Designing a minibinder against YkoF

The target is the thiamin/hydroxymethyl pyrimidine-binding YkoF putative domain-containing protein from Bacillota.

Target sequence: MITCQVSLFPLGREDYEKVVLKVLDRLKGFNVEMELTPLSTVIRGDDEEVWKAVRDLYEEGRKEGGKVIFTVTMTNTMYSPIEVGS

Starting binder sequence: SKLVKKILKKLYKLREEIAKEIKEANKELKEALEEEEGDEEEVEEKEEKLATLIDIAIIINDLIFFLRIIFA

This is the structural model for those sequences.
């Protein structure tokens, strides 16, 4: 079980939010849980599914966004469901 | 804990503000790149601003992530 945080930052794109959301929509094709936030997405699932999803997000992200910054932070431990209001 | 929830609430709010700044910085960079006369110094300035905001966003994202792991 991997929990990871991914972020995709297309550079020089006014419509970058549309690009990011289009790329993140690909997560529907993977058996993973997700939590969407304004600047990141938390993904949880089986190790192999998470690695495949992360790889696909990067590959599609550079196709759709051109120059991108892509970050991944991974853990195999518990991830808090603590929710706080905005 | 109550303290962790308070810190997370502030970090979430700050992340929302940074998201707005990144959106504007991306727009400014796009406009600078599309100028007919091209101003390399202006483009570099807009790129540096965007890069700084993204660096801040990455730090905030990691703080939120680590707090949700450590203080679960």
């Amino acid at each position: 079980m991997i929990t990871c945080q991914v972020s995709l930052f297309p550079l020089g794109r006014e419509d970058y939010e549309k690009v990011v959301l289009k790329v993140l929509d690909r997560l529907k094709g993977f058996n993973v849980e997700m939590e969407l936030t304004p600047l990141s997405t938390v993904i949880r699932g089986d190790d192999e599914e998470v690695w495949k999803a992360v790889r696909d997000l990067y590959e599609e992200g550079r196709k759709e966004g051109g120059k991108v910054i892509f970050t991944v932070t991974m853990t195999n431990t518990m991830y808090s469901p603590i929710e706080v209001g905005s | 804990s109550k303290l962790v929830k308070k810190i997370l609430k502030k970090l979430y709010k700050l992340r929302e503000e940074i998201a707005k700044e990144i959106k504007e910085a991306n727009k400014e960079l796009k406009e600078a790149l599309e100028e007919e006369e091209g101003d390399e110094e202006e483009v570099e300035e807009k790129e540096e601003k965007l890069a700084t905001l993204i660096d801040i966003a990455i730090i905030i994202n990691d703080l939120i992530f680590f707090l949700r792991i450590i203080f679960a």

All structures, and all judgments of whether a mutation strengthens, weakens or preserves binding, are computed rather than measured.

1. Does mutating the binder's Lys30 to Tyr tend to improve or spoil binding? It is predicted to improve it, and this variant replaces the starting design as the reference. On the binder's first helix, Lys30 forms a salt bridge with target Glu14, whereas tyrosine rests against that residue. The charge pair therefore seems dispensable, though the contacts do not explain the gain, and a few are lost elsewhere.

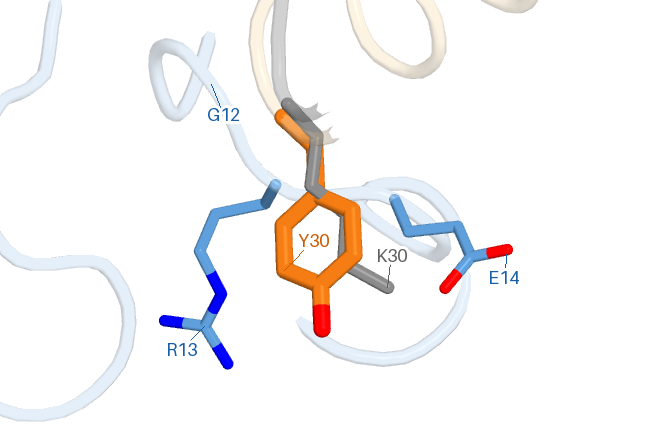
Binder Lys30 to Tyr beside target Gly12, Arg13 and Glu14, with the old side chain gray, the new one orange and target residues blue. Here and below, any dashes link polar atoms that lie close in one sampled model; the description keeps to bonds found in a majority of the models.

2. How does affinity change with Lys10 to Phe, Thr52 to Asp and Ile69 to Val in the binder? Predicted affinity holds steady, and the reference stays. Positions 10 and 52 have no lasting contact with the target before or after. On the second helix, the shorter Val69 keeps target Tyr79 but loses target Thr75, a loss that appears tolerable.

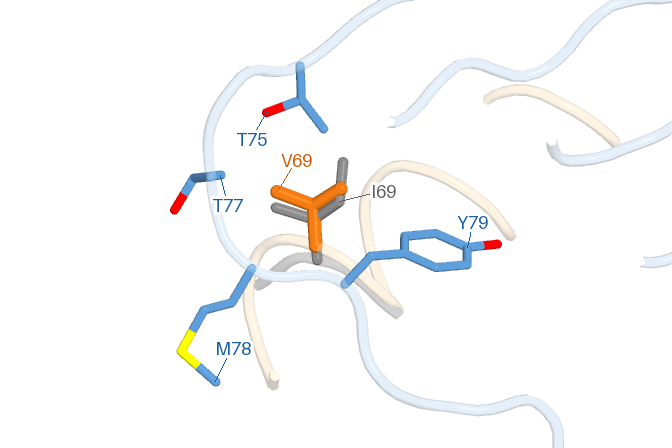
Binder Ile69 to Val with target Thr75, Thr77, Met78 and Tyr79.

3. Do Ile18 to Val, Asp62 to Gln and Phe71 to Tyr leave the binder better or worse than the reference? Neither; modelled binding is about equal, so they are not kept. Position 18 still grazes target Leu39, and position 71 loses a faint contact with target Ser80. Asp62 hydrogen bonds to target Gln5 and Thr73, while glutamine bonds only to Thr73, suggesting that its bond to Gln5 is not essential.

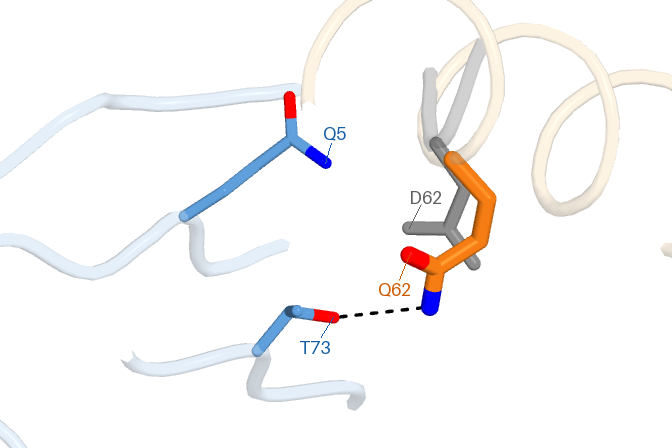
Binder Asp62 to Gln with target Gln5 and Thr73.

4. Does Glu21 to Leu make the binder stickier? No, it is predicted to be about equally sticky, and the reference stands. Neither side chain engages the target from this first-helix position, so the added hydrophobic surface presumably has no partner to bury it.

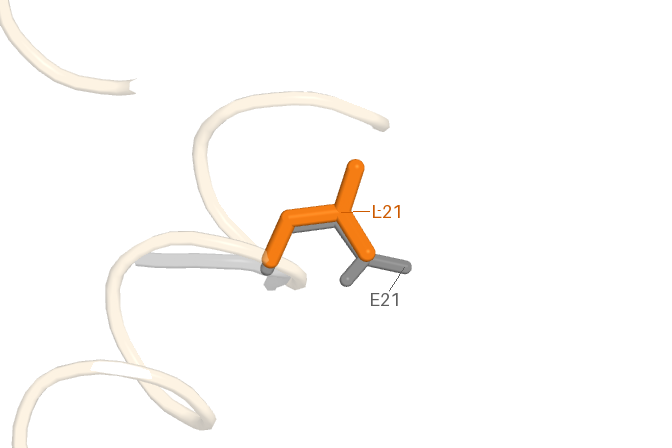
Binder Glu21 to Leu, with no target residue close enough to draw.

5. Are Lys9 to Asn, Ile18 to Val and Ile69 to Val worth making in the binder? Not for binding; no change is expected, and none is kept. Position 9 stays out of contact. Val18 settles against target Leu39, which isoleucine only brushes, while Val69 again keeps target Tyr79 and loses Thr75. These small hydrophobic trims seem to matter little.

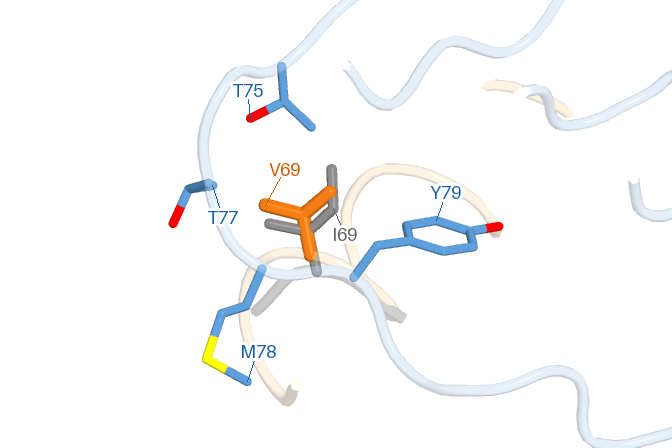
Binder Ile69 to Val near target Thr75, Thr77, Met78 and Tyr79.

6. Should the binder combination of Lys23 to Ala, Tyr30 to Glu and Ile54 to Leu be avoided? Yes, predicted binding drops sharply, and the reference stays. In the reference, Lys23 meets target Tyr16 and forms a salt bridge with Glu17, Tyr30 lies against target Glu14, and Ile54 contacts target Phe9 and Ile69. The variant cannot be placed reliably on the target, so its contacts are unknown. Removing a salt bridge while putting an acid near Glu14 is a plausible cause, but no mutation is isolated.

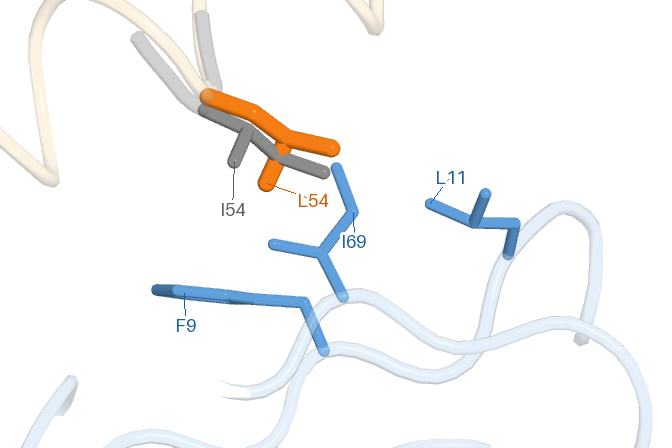
Binder Ile54 to Leu with target Phe9, Leu11 and Ile69.

7. Do the binder mutations Ile7 to Thr, Ile18 to Gln and Glu47 to Phe improve or spoil binding? They are predicted to improve it greatly, and all three enter the reference. Position 7 remains out of contact. Gln18 lies against target Leu39 more fully than isoleucine does, and Phe47, on the second helix, brushes target Leu11 where glutamate has no steady contact. Better coverage of these leucines may help, but the changes look modest for so large a gain, and no single mutation can take the credit.

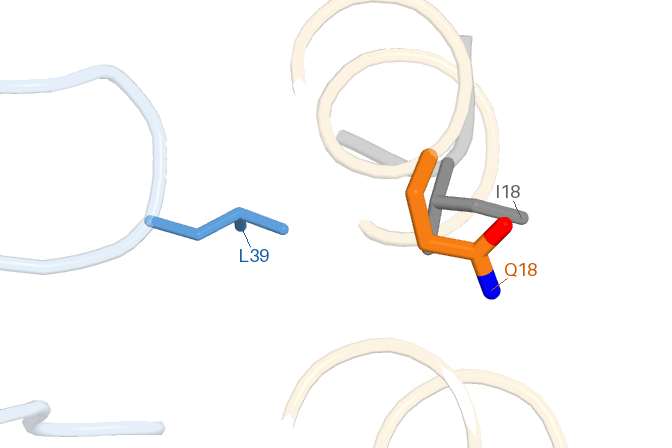
Binder Ile18 to Gln with target Leu39.

8. What happens to affinity with Gln18 to Ile, Tyr30 to Gln and Ile69 to Val in the binder? Predicted affinity falls steeply, and the variant is dropped. Ile18 only grazes target Leu39, Gln30 replaces packing against target Glu14 with a hydrogen bond to its backbone, and Val69 loses target Thr75. Because Val69 is tolerated in earlier variants, positions 18 and 30 are the likelier causes.

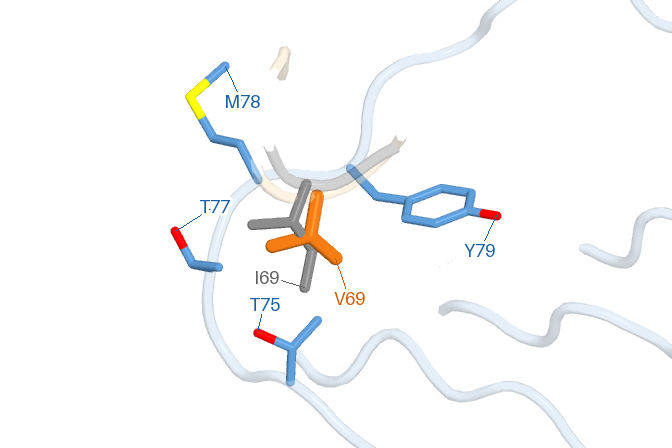
Binder Ile69 to Val beside target Thr75, Thr77, Met78 and Tyr79.

9. Do Lys27 to Glu, Phe65 to Val and Arg68 to Thr leave the binder better or worse than the reference? Worse, by prediction, so the reference holds. Position 27 skims target Glu14 either way. Phe65 spreads across target Cys4, Gln5, Thr73, Met74, Thr75 and Tyr79, while valine reaches only Gln5. Thr68 touches target Tyr79 and Ile82 but lacks arginine's salt bridge to Glu35 and hydrogen bonds to Ser80 and Pro81. This end of the second helix probably needs the reach of its large side chains.

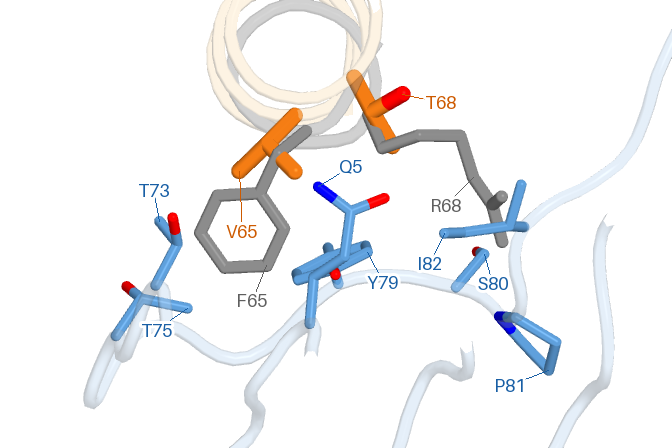
Binder Phe65 to Val and Arg68 to Thr with target Gln5, Thr73, Thr75 and Tyr79 through Ile82.

10. Do Leu29 to Phe, Ile54 to His and Asp62 to Asn make the binder stickier? No, it is computed to be far less sticky, and none is kept. Position 29 still meets target Gly12, and position 62 still hydrogen bonds to target Thr73. His54 keeps target Phe9 but loses target Ile69. A polar ring may suit this hydrophobic patch poorly, though the other mutations could contribute.

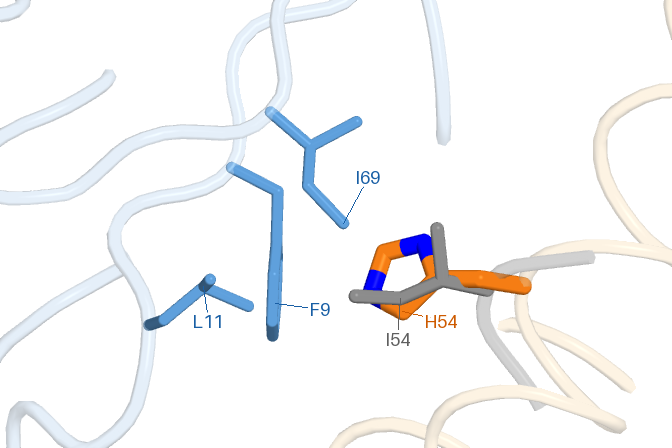
Binder Ile54 to His with target Phe9, Leu11 and Ile69.

11. Are Glu16 to Asp, Tyr30 to Leu and Asp62 to Tyr worth making in the binder? Probably not; binding is predicted to fall a long way, and the reference stays. Position 16 still grazes target Pro38, and Leu30 touches target Gly12 as well as Glu14. Tyr62 gives up the hydrogen bond to target Thr73 and only brushes Gln5. A bulky ring may fit this polar spot badly, although its effect is not isolated.

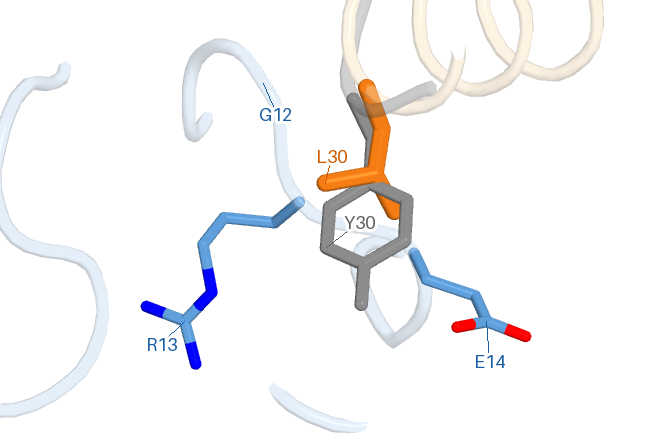
Binder Tyr30 to Leu with target Gly12, Arg13 and Glu14.

12. Should the binder combination of Glu16 to Thr, Gln18 to Leu and Tyr30 to Glu be avoided? Yes, modelled binding drops heavily, so it is set aside. Position 16 keeps its faint contact with target Pro38, and position 18 still rests on target Leu39. Glu30, however, puts a negative charge beside target Glu14 in place of a neutral ring. Repulsion is a reasonable inference, and also fits variant 6.

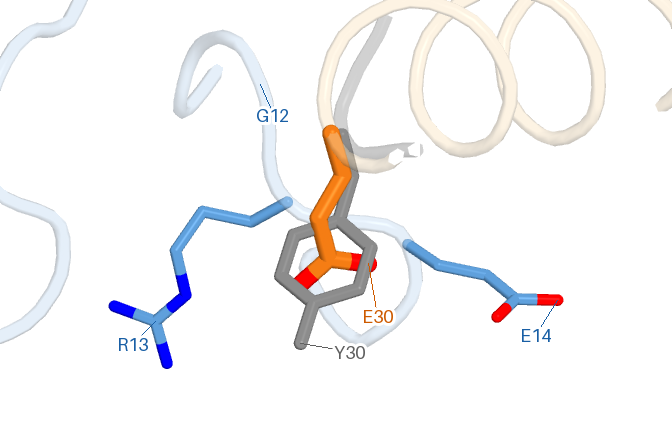
Binder Tyr30 to Glu with target Gly12, Arg13 and Glu14.

13. Do the binder mutations Gln18 to Met, Phe47 to Glu and Asp62 to Asn improve or spoil binding? They are predicted to spoil it, and the reference is unchanged. Met18 has only a glancing contact with target Leu39, Glu47 loses the light touch on target Leu11, and Asn62 retains the hydrogen bond to target Thr73. The contacts gained in variant 7 are undone, which may explain the decline, though losing the charge at position 62 could also matter.

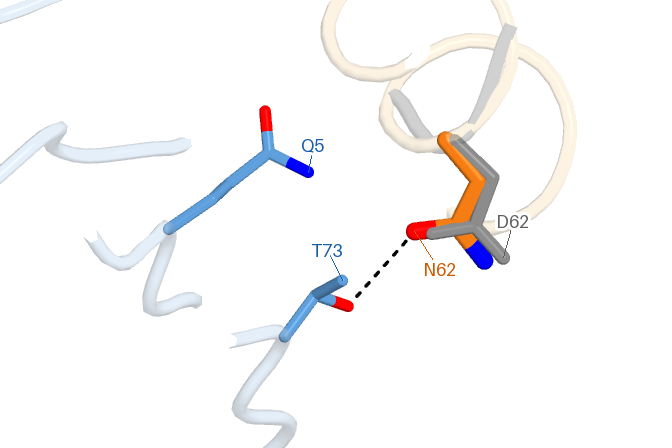
Binder Asp62 to Asn with target Gln5 and Thr73.

14. How does affinity respond to Gln18 to Met, Ala19 to Ile and Ala72 to Phe in the binder? Predicted affinity falls sharply, and the variant is dropped. Met18 loses target Leu39, while Ile19 keeps it and adds Pro38. At the binder's tail, Ala72 meets target Met78, Tyr79 and Ser80, but phenylalanine keeps only Ser80. Binder Arg15 and Ile22 also lose contacts, so the added bulk may shift how the helices sit.

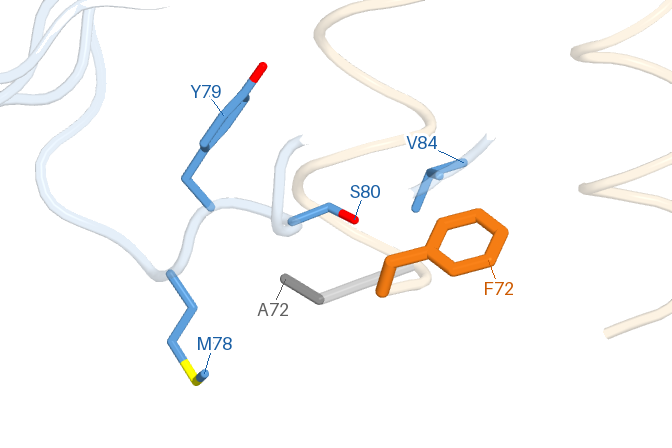
Binder Ala72 to Phe with target Met78, Tyr79, Ser80 and Val84.

15. Do Ala19 to Tyr, Lys23 to Met and Asp62 to Tyr leave the binder better or worse than the reference? Computed binding is worse, so none is kept. Tyr19 keeps target Leu39, reaches Tyr16 and hydrogen bonds to Glu17. Met23, however, loses the salt bridge to target Glu17, and Tyr62 again loses the bond to target Thr73. These polar losses may outweigh the new contacts.

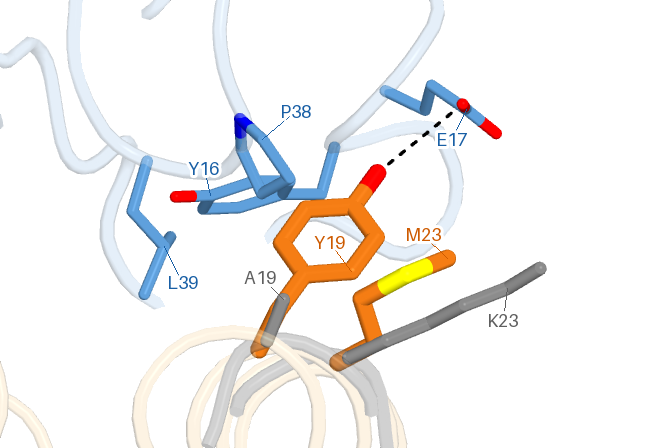
Binder Ala19 to Tyr and Lys23 to Met with target Tyr16, Glu17, Pro38 and Leu39.

16. Does Glu21 to Leu make the current reference stickier? No, the binder is expected to be about equally sticky, and Glu21 stays. As in variant 4, neither side chain makes lasting contact with the target, which likely explains the indifference.

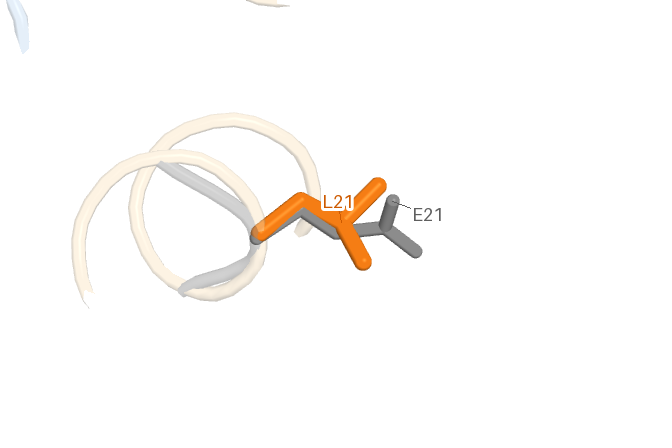
Binder Glu21 to Leu, with no target residue near enough to show.

17. Is Tyr30 to Ala worth making in the binder? Not for binding; no change is predicted, and Tyr30 stays. Alanine keeps the contact with target Glu14 and also nestles against Gly12 and Arg13 in the same loop. The ring thus seems unnecessary, and the gain in variant 1 may owe more to removing lysine than to adding tyrosine.

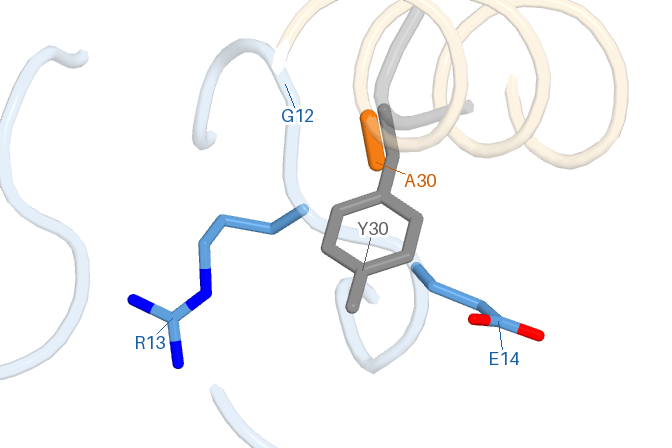
Binder Tyr30 to Ala with target Gly12, Arg13 and Glu14.

18. Should the binder combination of Glu16 to Lys, Leu33 to Ser and Glu37 to Asp be avoided? No, it boosts predicted binding and becomes the reference. Position 16 only grazes target Pro38 before and after, and neither position 33 in the first helix nor 37 in the loop has steady target contact. Elsewhere, binder Arg15 and Ala19 gain target Pro38, and binder Ile22 trades target Leu39 for Phe9. Binder Arg15 loses its bond to target Ser40, and binder Lys23 leaves target Tyr16. The first helix may settle differently, but the contacts offer no clear cause.

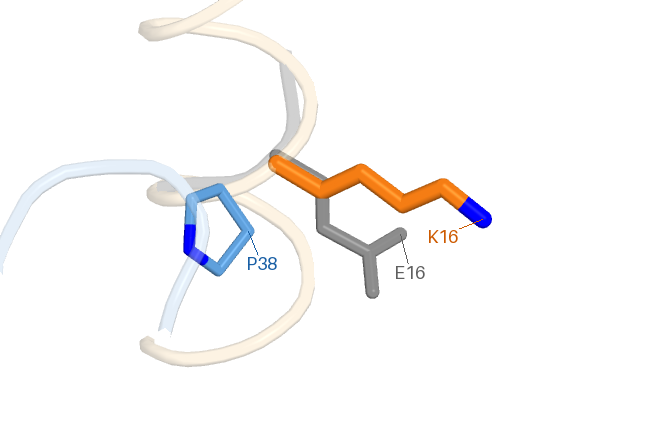
Binder Glu16 to Lys with target Pro38.

Variant 18 is the best design overall, with predicted binding far better than at the start. It carries Ile7 to Thr, Glu16 to Lys, Ile18 to Gln, Lys30 to Tyr, Leu33 to Ser, Glu37 to Asp and Glu47 to Phe.

Final binder sequence: SKLVKKTLKKLYKLRKEQAKEIKEANKELYEASEEEDGDEEEVEEKFEKLATLIDIAIIINDLIFFLRIIFA

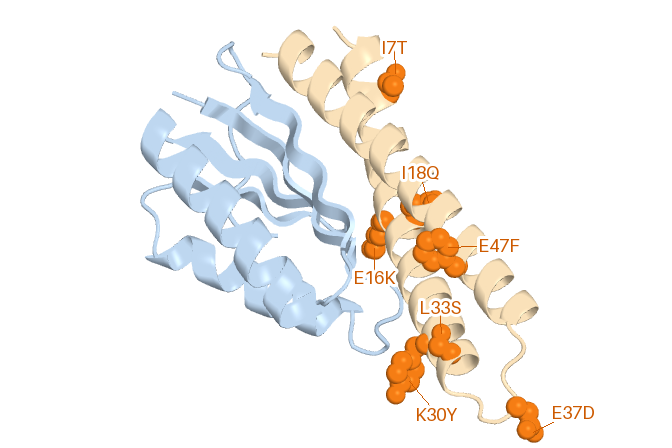
The final complex, with the target pale blue, the binder pale orange and side chains that differ from the start as orange spheres.

Against this target, the predictions favor a second helix that lays hydrophobic side chains across the target's strands. Binder Ile54 and Ala57 cover target Phe9, and the broad ring of binder Phe65 reaches from target Gln5 to Tyr79. Polar partners lie alongside: binder Asn61, never mutated, hydrogen bonds to target Gln5, Ser7 and Leu39, and the long, positive binder Arg68 pairs with target Glu35 and bonds to Ser80. Binder position 69 accepts isoleucine or valine.

On the first helix, the predictions favor Gln18 and a small Ala19 against target Leu39, a positive Lys23 opposite target Glu17, and tyrosine or alanine at position 30 beside target Glu14. Binder Asn26, also never mutated, hydrogen bonds to the backbone of that target loop. Gln18 is best kept together with binder Thr7 and Phe47, and binder Lys16 with Ser33 and Asp37, since each gain belongs to the set.

The predictions disfavor binders with an acid at position 30, histidine at 54, tyrosine or asparagine at 62, bulk at 19 or 72, shorter side chains at 65 and 68, or no lysine at 23. Each warning comes from mutations made in combination, so it marks a likely risk rather than an isolated effect.